The surface that the binder covered combined a run of acidic loops with exposed aromatic side chains. It belonged to a DUF2314 domain-containing protein from Alphaproteobacteria, and the binder was an 82-residue minibinder. Every structure and binding outcome described here was computed, and none was measured.

Target sequence: MRTPDLHDDGWCLESGLERHLLHPESFPIPDEATRTSLQPGDFAKLTFLVQTEDDEDPIVERMWVIVREVAGDTYFGLLDNEPDIDENDEFWLGTEVPFGQEHIIEVQKGDADSPAYAARPPLRSWPRA

Starting binder sequence: MREEIREFWERYSGLGPDSKAYREGLRRLRRAIKERYYDSVAASIAFRRFAPEGRFSELDDEEFERRLEEFLRELEEIRRAQ

At the outset, the binder's second helix presented Lys20, Arg23, Arg27, Arg30 and Arg31 to the target's loops around Glu82, Asp84, Asp89 and Trp92. Its third helix set Val41 and Ile45 against target Phe43, while Arg48 and Arg49 paired with target Asp80 and Asp111. Each round mutated the baseline, the best binder so far, which was replaced only when a variant surpassed it.

## Round 1: positions 27, 31 and 34

Mutating arginine 27 to glutamate, arginine 31 to glutamine and lysine 34 to arginine made predicted affinity far lower. Binder Arg27 had lain against target Glu82, Pro83, Asp84 and Trp92, and Arg31 had formed a salt bridge with Asp84. Lys34 had only grazed target Asn81. The variant could not be placed reliably, plausibly because it brought negative charge to an acidic loop.

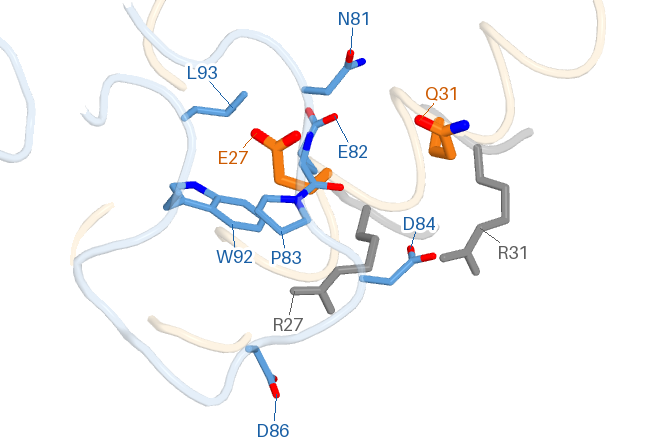
Arg27 to glutamate and Arg31 to glutamine are overlaid on the earlier pose near Glu82, Pro83 and Asp84, with old side chains gray, new ones orange and target residues blue. Throughout, dashed lines are the polar contacts of just the one model drawn; only those that persist from model to model count as bonds in the text.

## Round 2: positions 41 and 42

Valine 41 to isoleucine, with alanine 42 to glutamate, was predicted to diminish binding sharply. Binder Val41 had rested on target Phe43, Trp64 and Gln108, with Ala42 just reaching Gln108. No dependable arrangement emerged. Isoleucine adds little bulk, so the extra acid beside an acidic target was a reasonable, unproven suspect.

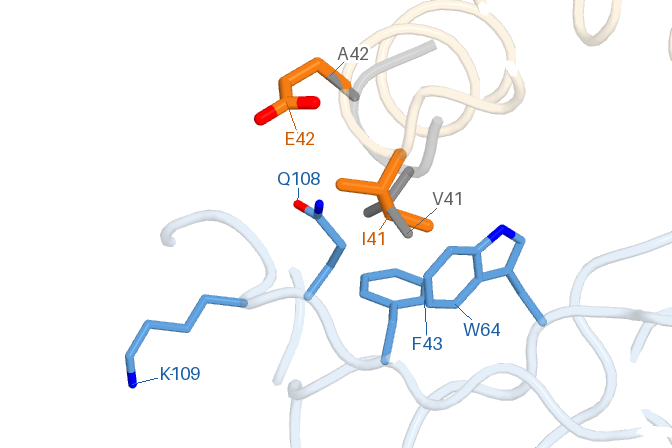
Val41 to isoleucine and Ala42 to glutamate appear with target Phe43, Trp64 and Gln108.

## Round 3: positions 40 and 41

Serine 40 to proline and valine 41 to isoleucine gave a much poorer predicted binder. Binder Ser40 had made no lasting target contact, and the new complex was too uncertain to interpret. Proline restricts the backbone and might have disturbed the entry into the third helix.

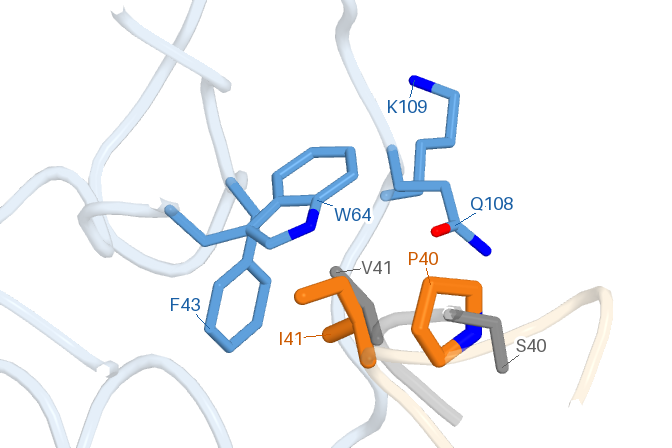
Ser40 to proline and Val41 to isoleucine are shown near target Phe43, Trp64 and Gln108.

## Round 4: positions 40 and 41

With serine 40 to aspartate and valine 41 to methionine, predicted affinity was far lower. Again no clear binding mode appeared. A longer, flexible side chain may have fitted poorly against target Phe43 and Trp64, or the added negative charge may have been unwelcome.

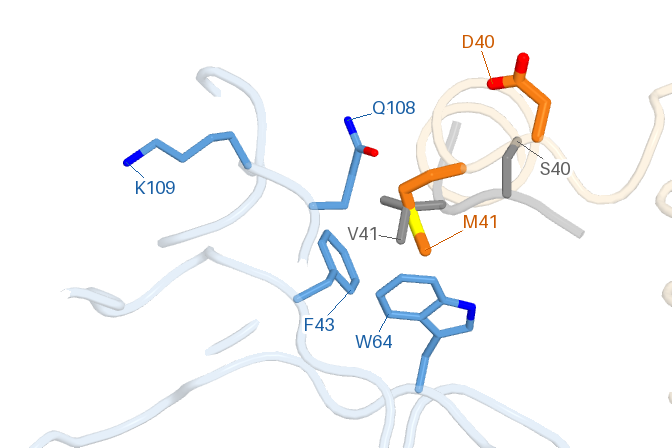
Ser40 to aspartate and Val41 to methionine are drawn beside target Phe43, Trp64 and Gln108.

## Round 5: positions 26, 27 and 40

Leucine 26 to glycine, arginine 27 to lysine and serine 40 to valine were predicted to diminish binding greatly. Binder Arg27 had hydrogen-bonded to the backbone of target Pro83, and Leu26 had skimmed Trp92. The variant's position was unresolved. Lysine keeps the charge but lacks arginine's flat, hydrogen-bonding head, and glycine tends to destabilize helices, so either could have contributed.

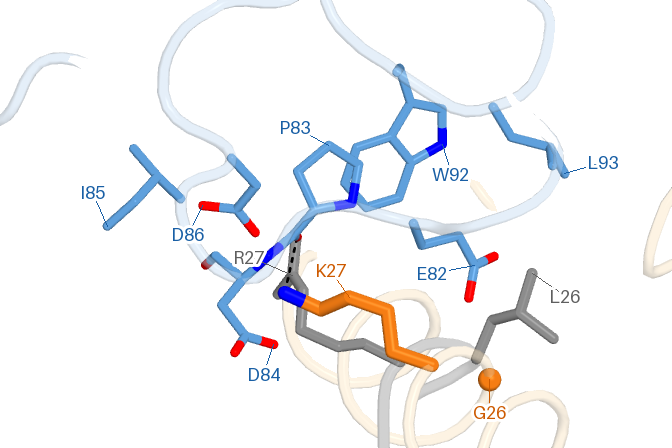
Leu26 to glycine and Arg27 to lysine are shown with target Glu82, Pro83, Asp84 and Trp92.

## Round 6: positions 20, 40 and 44

Lysine 20 to glutamate, serine 40 to proline and serine 44 to arginine produced a far poorer predicted binder. Binder Lys20 had paired with target Asp89 and hydrogen-bonded to the Asp86 backbone, whereas Ser44 had only brushed Asp80. No trustworthy complex formed, perhaps because glutamate turned attraction to Asp89 into repulsion.

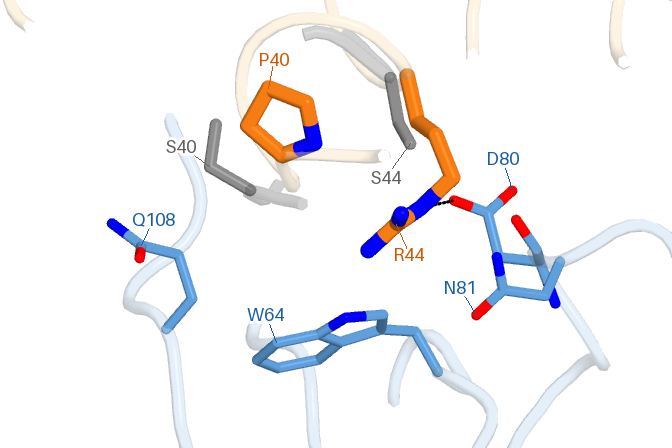
Ser40 to proline and Ser44 to arginine appear near target Trp64, Asp80 and Gln108.

## Round 7: positions 20 and 41

Predicted affinity was much lower after lysine 20 to tyrosine and valine 41 to serine. Tyrosine could not reproduce the salt bridge to target Asp89, and serine offered little nonpolar surface to Phe43 and Trp64. Either loss might explain why the binder found no convincing placement.

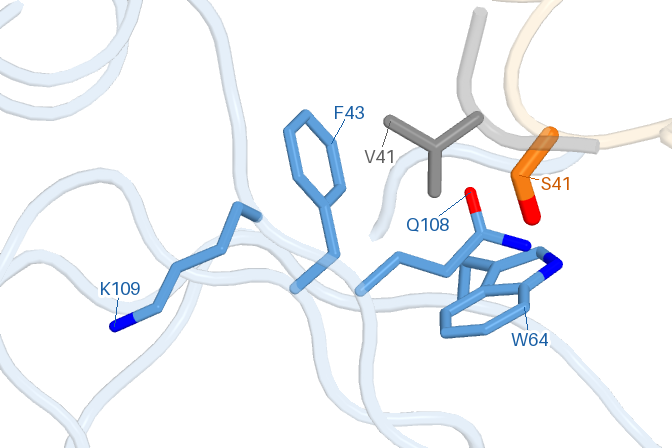
Val41 to serine is overlaid on the earlier pose beside target Phe43, Trp64 and Gln108.

## Round 8: positions 23, 30 and 31

Arginine 23 to methionine, arginine 30 to tyrosine and arginine 31 to lysine were predicted to diminish binding severely. Binder Arg23 had engaged target Trp92 and the Asp89 backbone, while Arg30 and Arg31 had paired with Glu82 and Asp84. The docking became uncertain, probably reflecting the reduced positive charge opposite those loops.

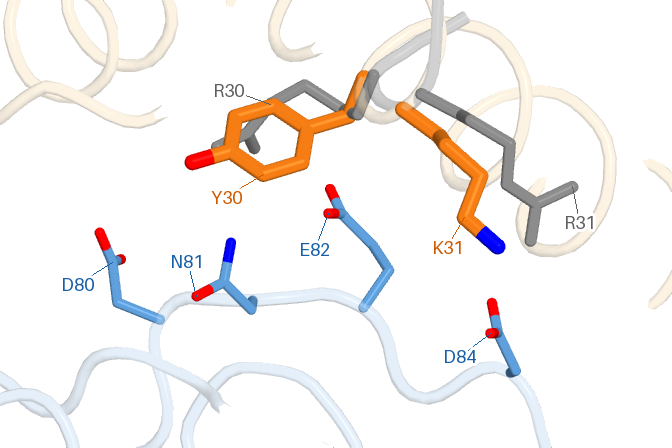
Arg30 to tyrosine and Arg31 to lysine are overlaid on the earlier pose near target Glu82 and Asp84.

## Round 9: positions 38, 45 and 53

Tyrosine 38 to aspartate, isoleucine 45 to histidine and glutamate 53 to phenylalanine gave a better predicted binder, and all were carried forward. Binder Glu53 had lacked a stable partner, but Phe53 nestled among target Leu78, Leu93, Gly94, Tyr117 and Arg120 and made a backbone hydrogen bond to Tyr117. Burying a ring in this largely nonpolar pocket was the likeliest benefit, although it was not tested alone. Binder His45 still touched target Phe43 and Asp111 but not Gly110, and position 38 remained out of contact.

The binder also shifted. Its Pro17 reached target Trp92 and Leu123, and Arg23 gained a hydrogen bond to the Asp86 backbone as Lys20 lost one. Binder Arg31 gave up target Asp84, and Val41 left Phe43.

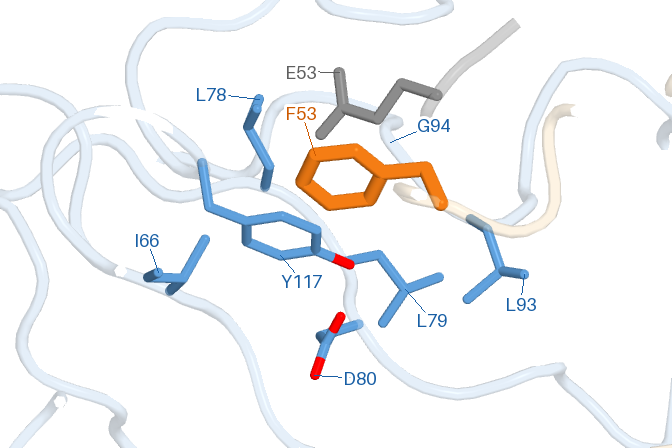
Glu53 to phenylalanine is shown among target Leu78, Leu93, Gly94 and Tyr117, with the old binder overlaid on the new pose.

## Round 10: positions 41, 53 and 58

Valine 41 to isoleucine, phenylalanine 53 to glutamate and glutamate 58 to glycine left predicted affinity far lower. These mutations removed the ring from the pocket and the acid that had paired binder Glu58 with target Arg120. No reliable complex remained, consistent with that region having become an anchor.

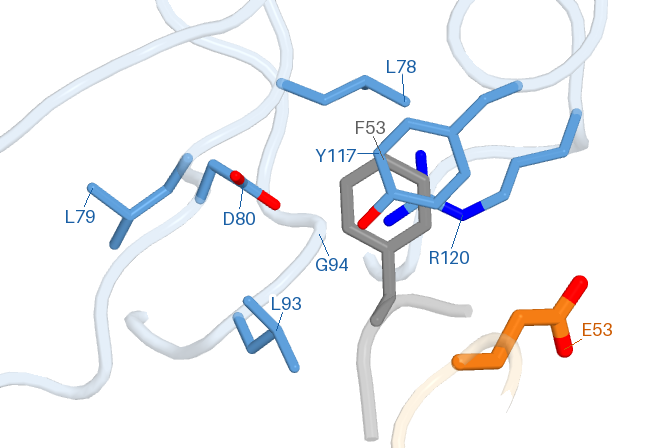
Phe53 to glutamate is drawn with target Leu78, Leu93, Tyr117 and Arg120.

## Round 11: positions 18, 48 and 52

Aspartate 18 to serine, arginine 48 to tyrosine and proline 52 to glutamine made a much poorer predicted binder. Binder Arg48 had paired with target Asp80 while leaning on Phe43 and Tyr117, Pro52 had met Tyr117 and Arg120, and Asp18 had scarcely reached Asp89. The variant lacked a definite placement, possibly through losing both the salt bridge and proline's rigidity beside Phe53.

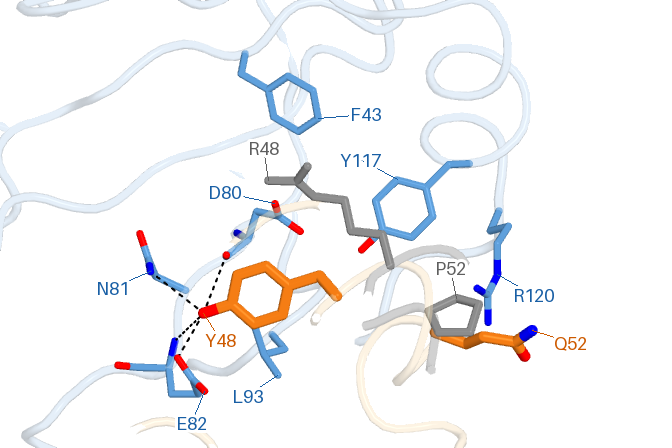
Arg48 to tyrosine and Pro52 to glutamine appear with target Phe43, Asp80, Tyr117 and Arg120.

## Round 12: positions 17 and 23

Proline 17 to lysine and arginine 23 to methionine were predicted to diminish binding steeply. Binder Pro17 had touched target Trp92 and Leu123, and Arg23 had formed a salt bridge with Asp86. No credible structure of the complex resulted. Lysine seemed ill suited to that nonpolar patch, and methionine could not pair with an acid.

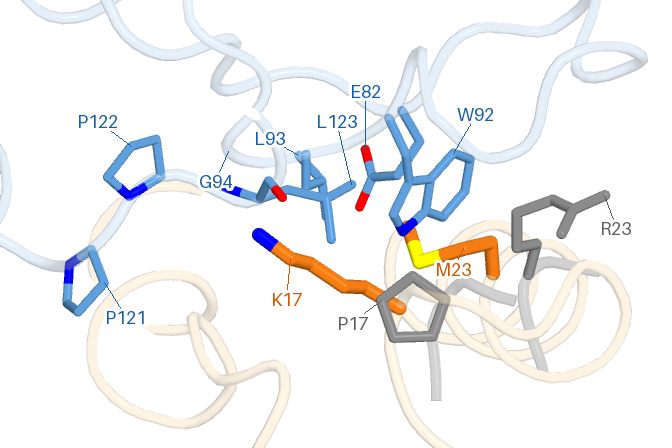
Pro17 to lysine and Arg23 to methionine are overlaid on the earlier pose near target Trp92 and Leu123.

## Round 13: positions 26, 52 and 58

After leucine 26 to glycine, proline 52 to glutamine and glutamate 58 to lysine, predicted affinity was far lower. The variant settled nowhere with certainty. Lysine would be expected to repel target Arg120, which binder Glu58 had attracted, and the other mutations may have loosened the binder's backbone.

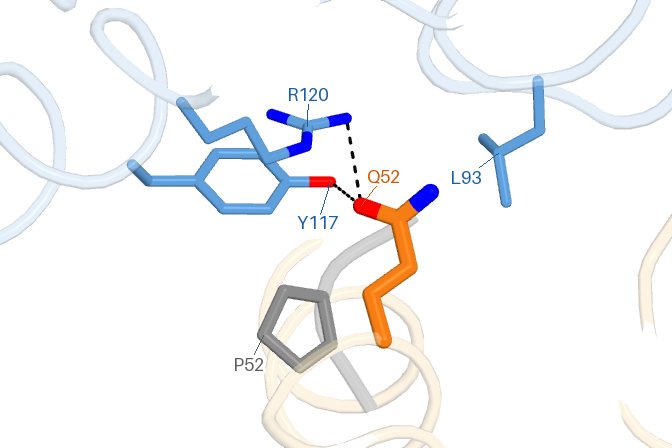
Pro52 to glutamine is shown beside target Leu93, Tyr117 and Arg120.

## Round 14: positions 4 and 57

Glutamate 4 to leucine and serine 57 to aspartate were predicted to boost binding, and both entered the baseline. Neither position held a persistent target contact before or after. Elsewhere, binder His45 gained a hydrogen bond to target Asp111, while Arg23 lost its bond to the Asp86 backbone. These contacts did not explain the gain.

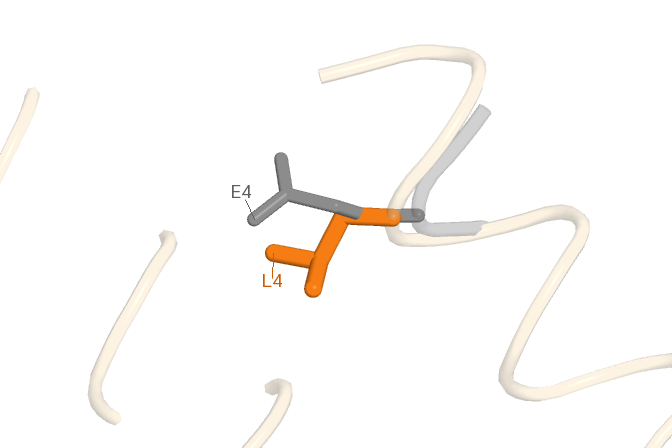
Glu4 to leucine is shown with no target residue close enough to draw.

## Round 15: positions 41, 44 and 49

Valine 41 to isoleucine, serine 44 to arginine and arginine 49 to tyrosine made predicted affinity higher, and all were retained. Binder Ile41 kept valine's contact with target Gln108. Where Ser44 had had no regular partner, Arg44 lay against target Trp64 and hydrogen-bonded to Gln108, as suits a side chain with a flat, charged head. This plausibly outweighed Tyr49 abandoning the salt bridges to target Asp111 and Asp113, and His45 no longer resting against Asp111. Ile41 and Arg44 had each appeared in poorer variants, so their effects apparently depended on the accompanying residues.

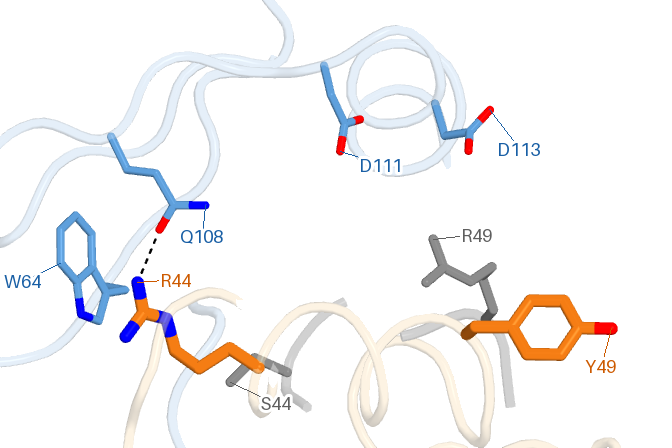
Ser44 to arginine and Arg49 to tyrosine are drawn with target Trp64, Gln108, Asp111 and Asp113.

## Round 16: positions 17, 48 and 58

Proline 17 to valine, arginine 48 to valine and glutamate 58 to glutamine yielded a far poorer predicted binder. Binder Pro17 had touched target Leu123, and Arg48 and Glu58 had paired with Asp80 and Arg120. Neutralizing those charges probably helped leave the complex ill defined.

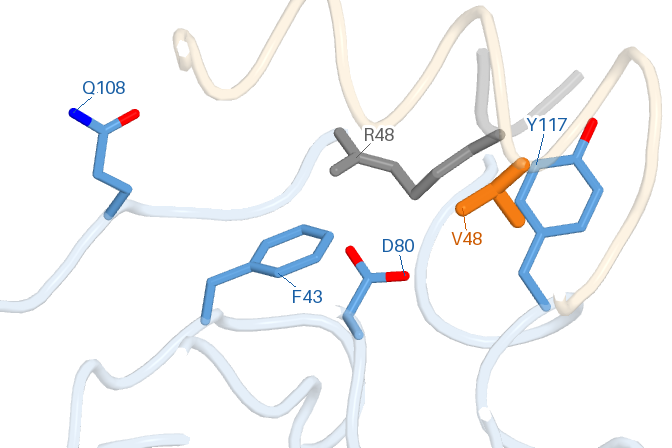
Arg48 to valine appears among target Phe43, Asp80 and Tyr117.

## Round 17: positions 20, 27 and 53

Lysine 20 to tyrosine, arginine 27 to histidine and phenylalanine 53 to tyrosine were predicted to diminish binding greatly. The binder adopted a different orientation. Its Tyr20 met target Phe43 and Asp111, far from lysine's faint contact with Asp86. His27 exchanged the acidic loop for target Tyr117 and Arg120, and Tyr53 lay outside the pocket against Asp84. The pocket may have had no room for a hydroxyl, or losing Arg27 may have released the loop.

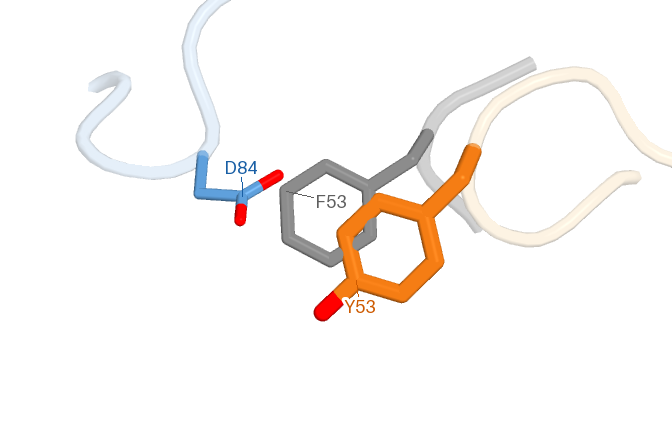
Phe53 to tyrosine is shown near target Asp84, with the old binder overlaid on the new pose.

## The resulting design

The best design came from round 15 and included the mutations of rounds 9 and 14. It was a far better predicted binder than the start, with a confidently modelled interface.

Final binder sequence: MRELIREFWERYSGLGPDSKAYREGLRRLRRAIKERYDDSIAARHAFRYFAPFGRFDELDDEEFERRLEEFLRELEEIRRAQ

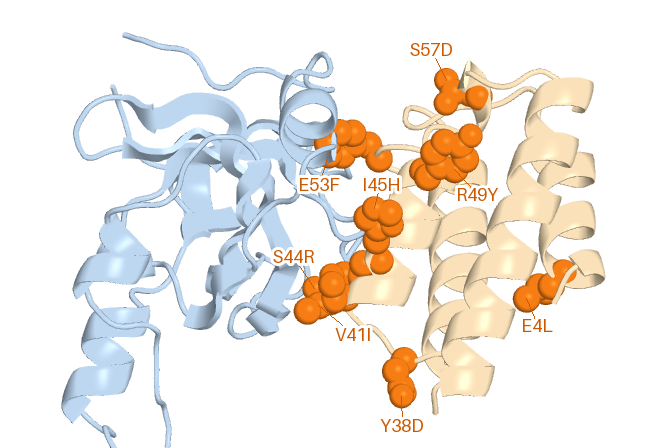
The whole final complex shows the target in pale blue, the binder in pale orange and side chains differing from the start as orange spheres.

The predictions favored a basic second helix facing the acidic loops: binder Arg23 and Arg27 against target Asp86 and Trp92, and Arg30 and Lys34 paired with Glu82. They also favored phenylalanine at 53 in the pocket lined by target Ile66, Leu78, Leu79, Leu93 and Tyr117, supported by a rigid Pro52 and an acid at 58 for target Arg120. On the third helix, they preferred arginine at 48 for target Asp80, arginine at 44 for Trp64 and Gln108, and a branched nonpolar residue at 41. Binder Pro17 and Leu26 added nonpolar contact with target Leu123 and Trp92.

The predictions disfavored acids opposite the acidic loops, replacement of Arg23, Arg27 or Arg48, glycine at 26, and changes to Pro52, Phe53 or Glu58. Because mutations always came in groups, these preferences remained inferences about individual positions.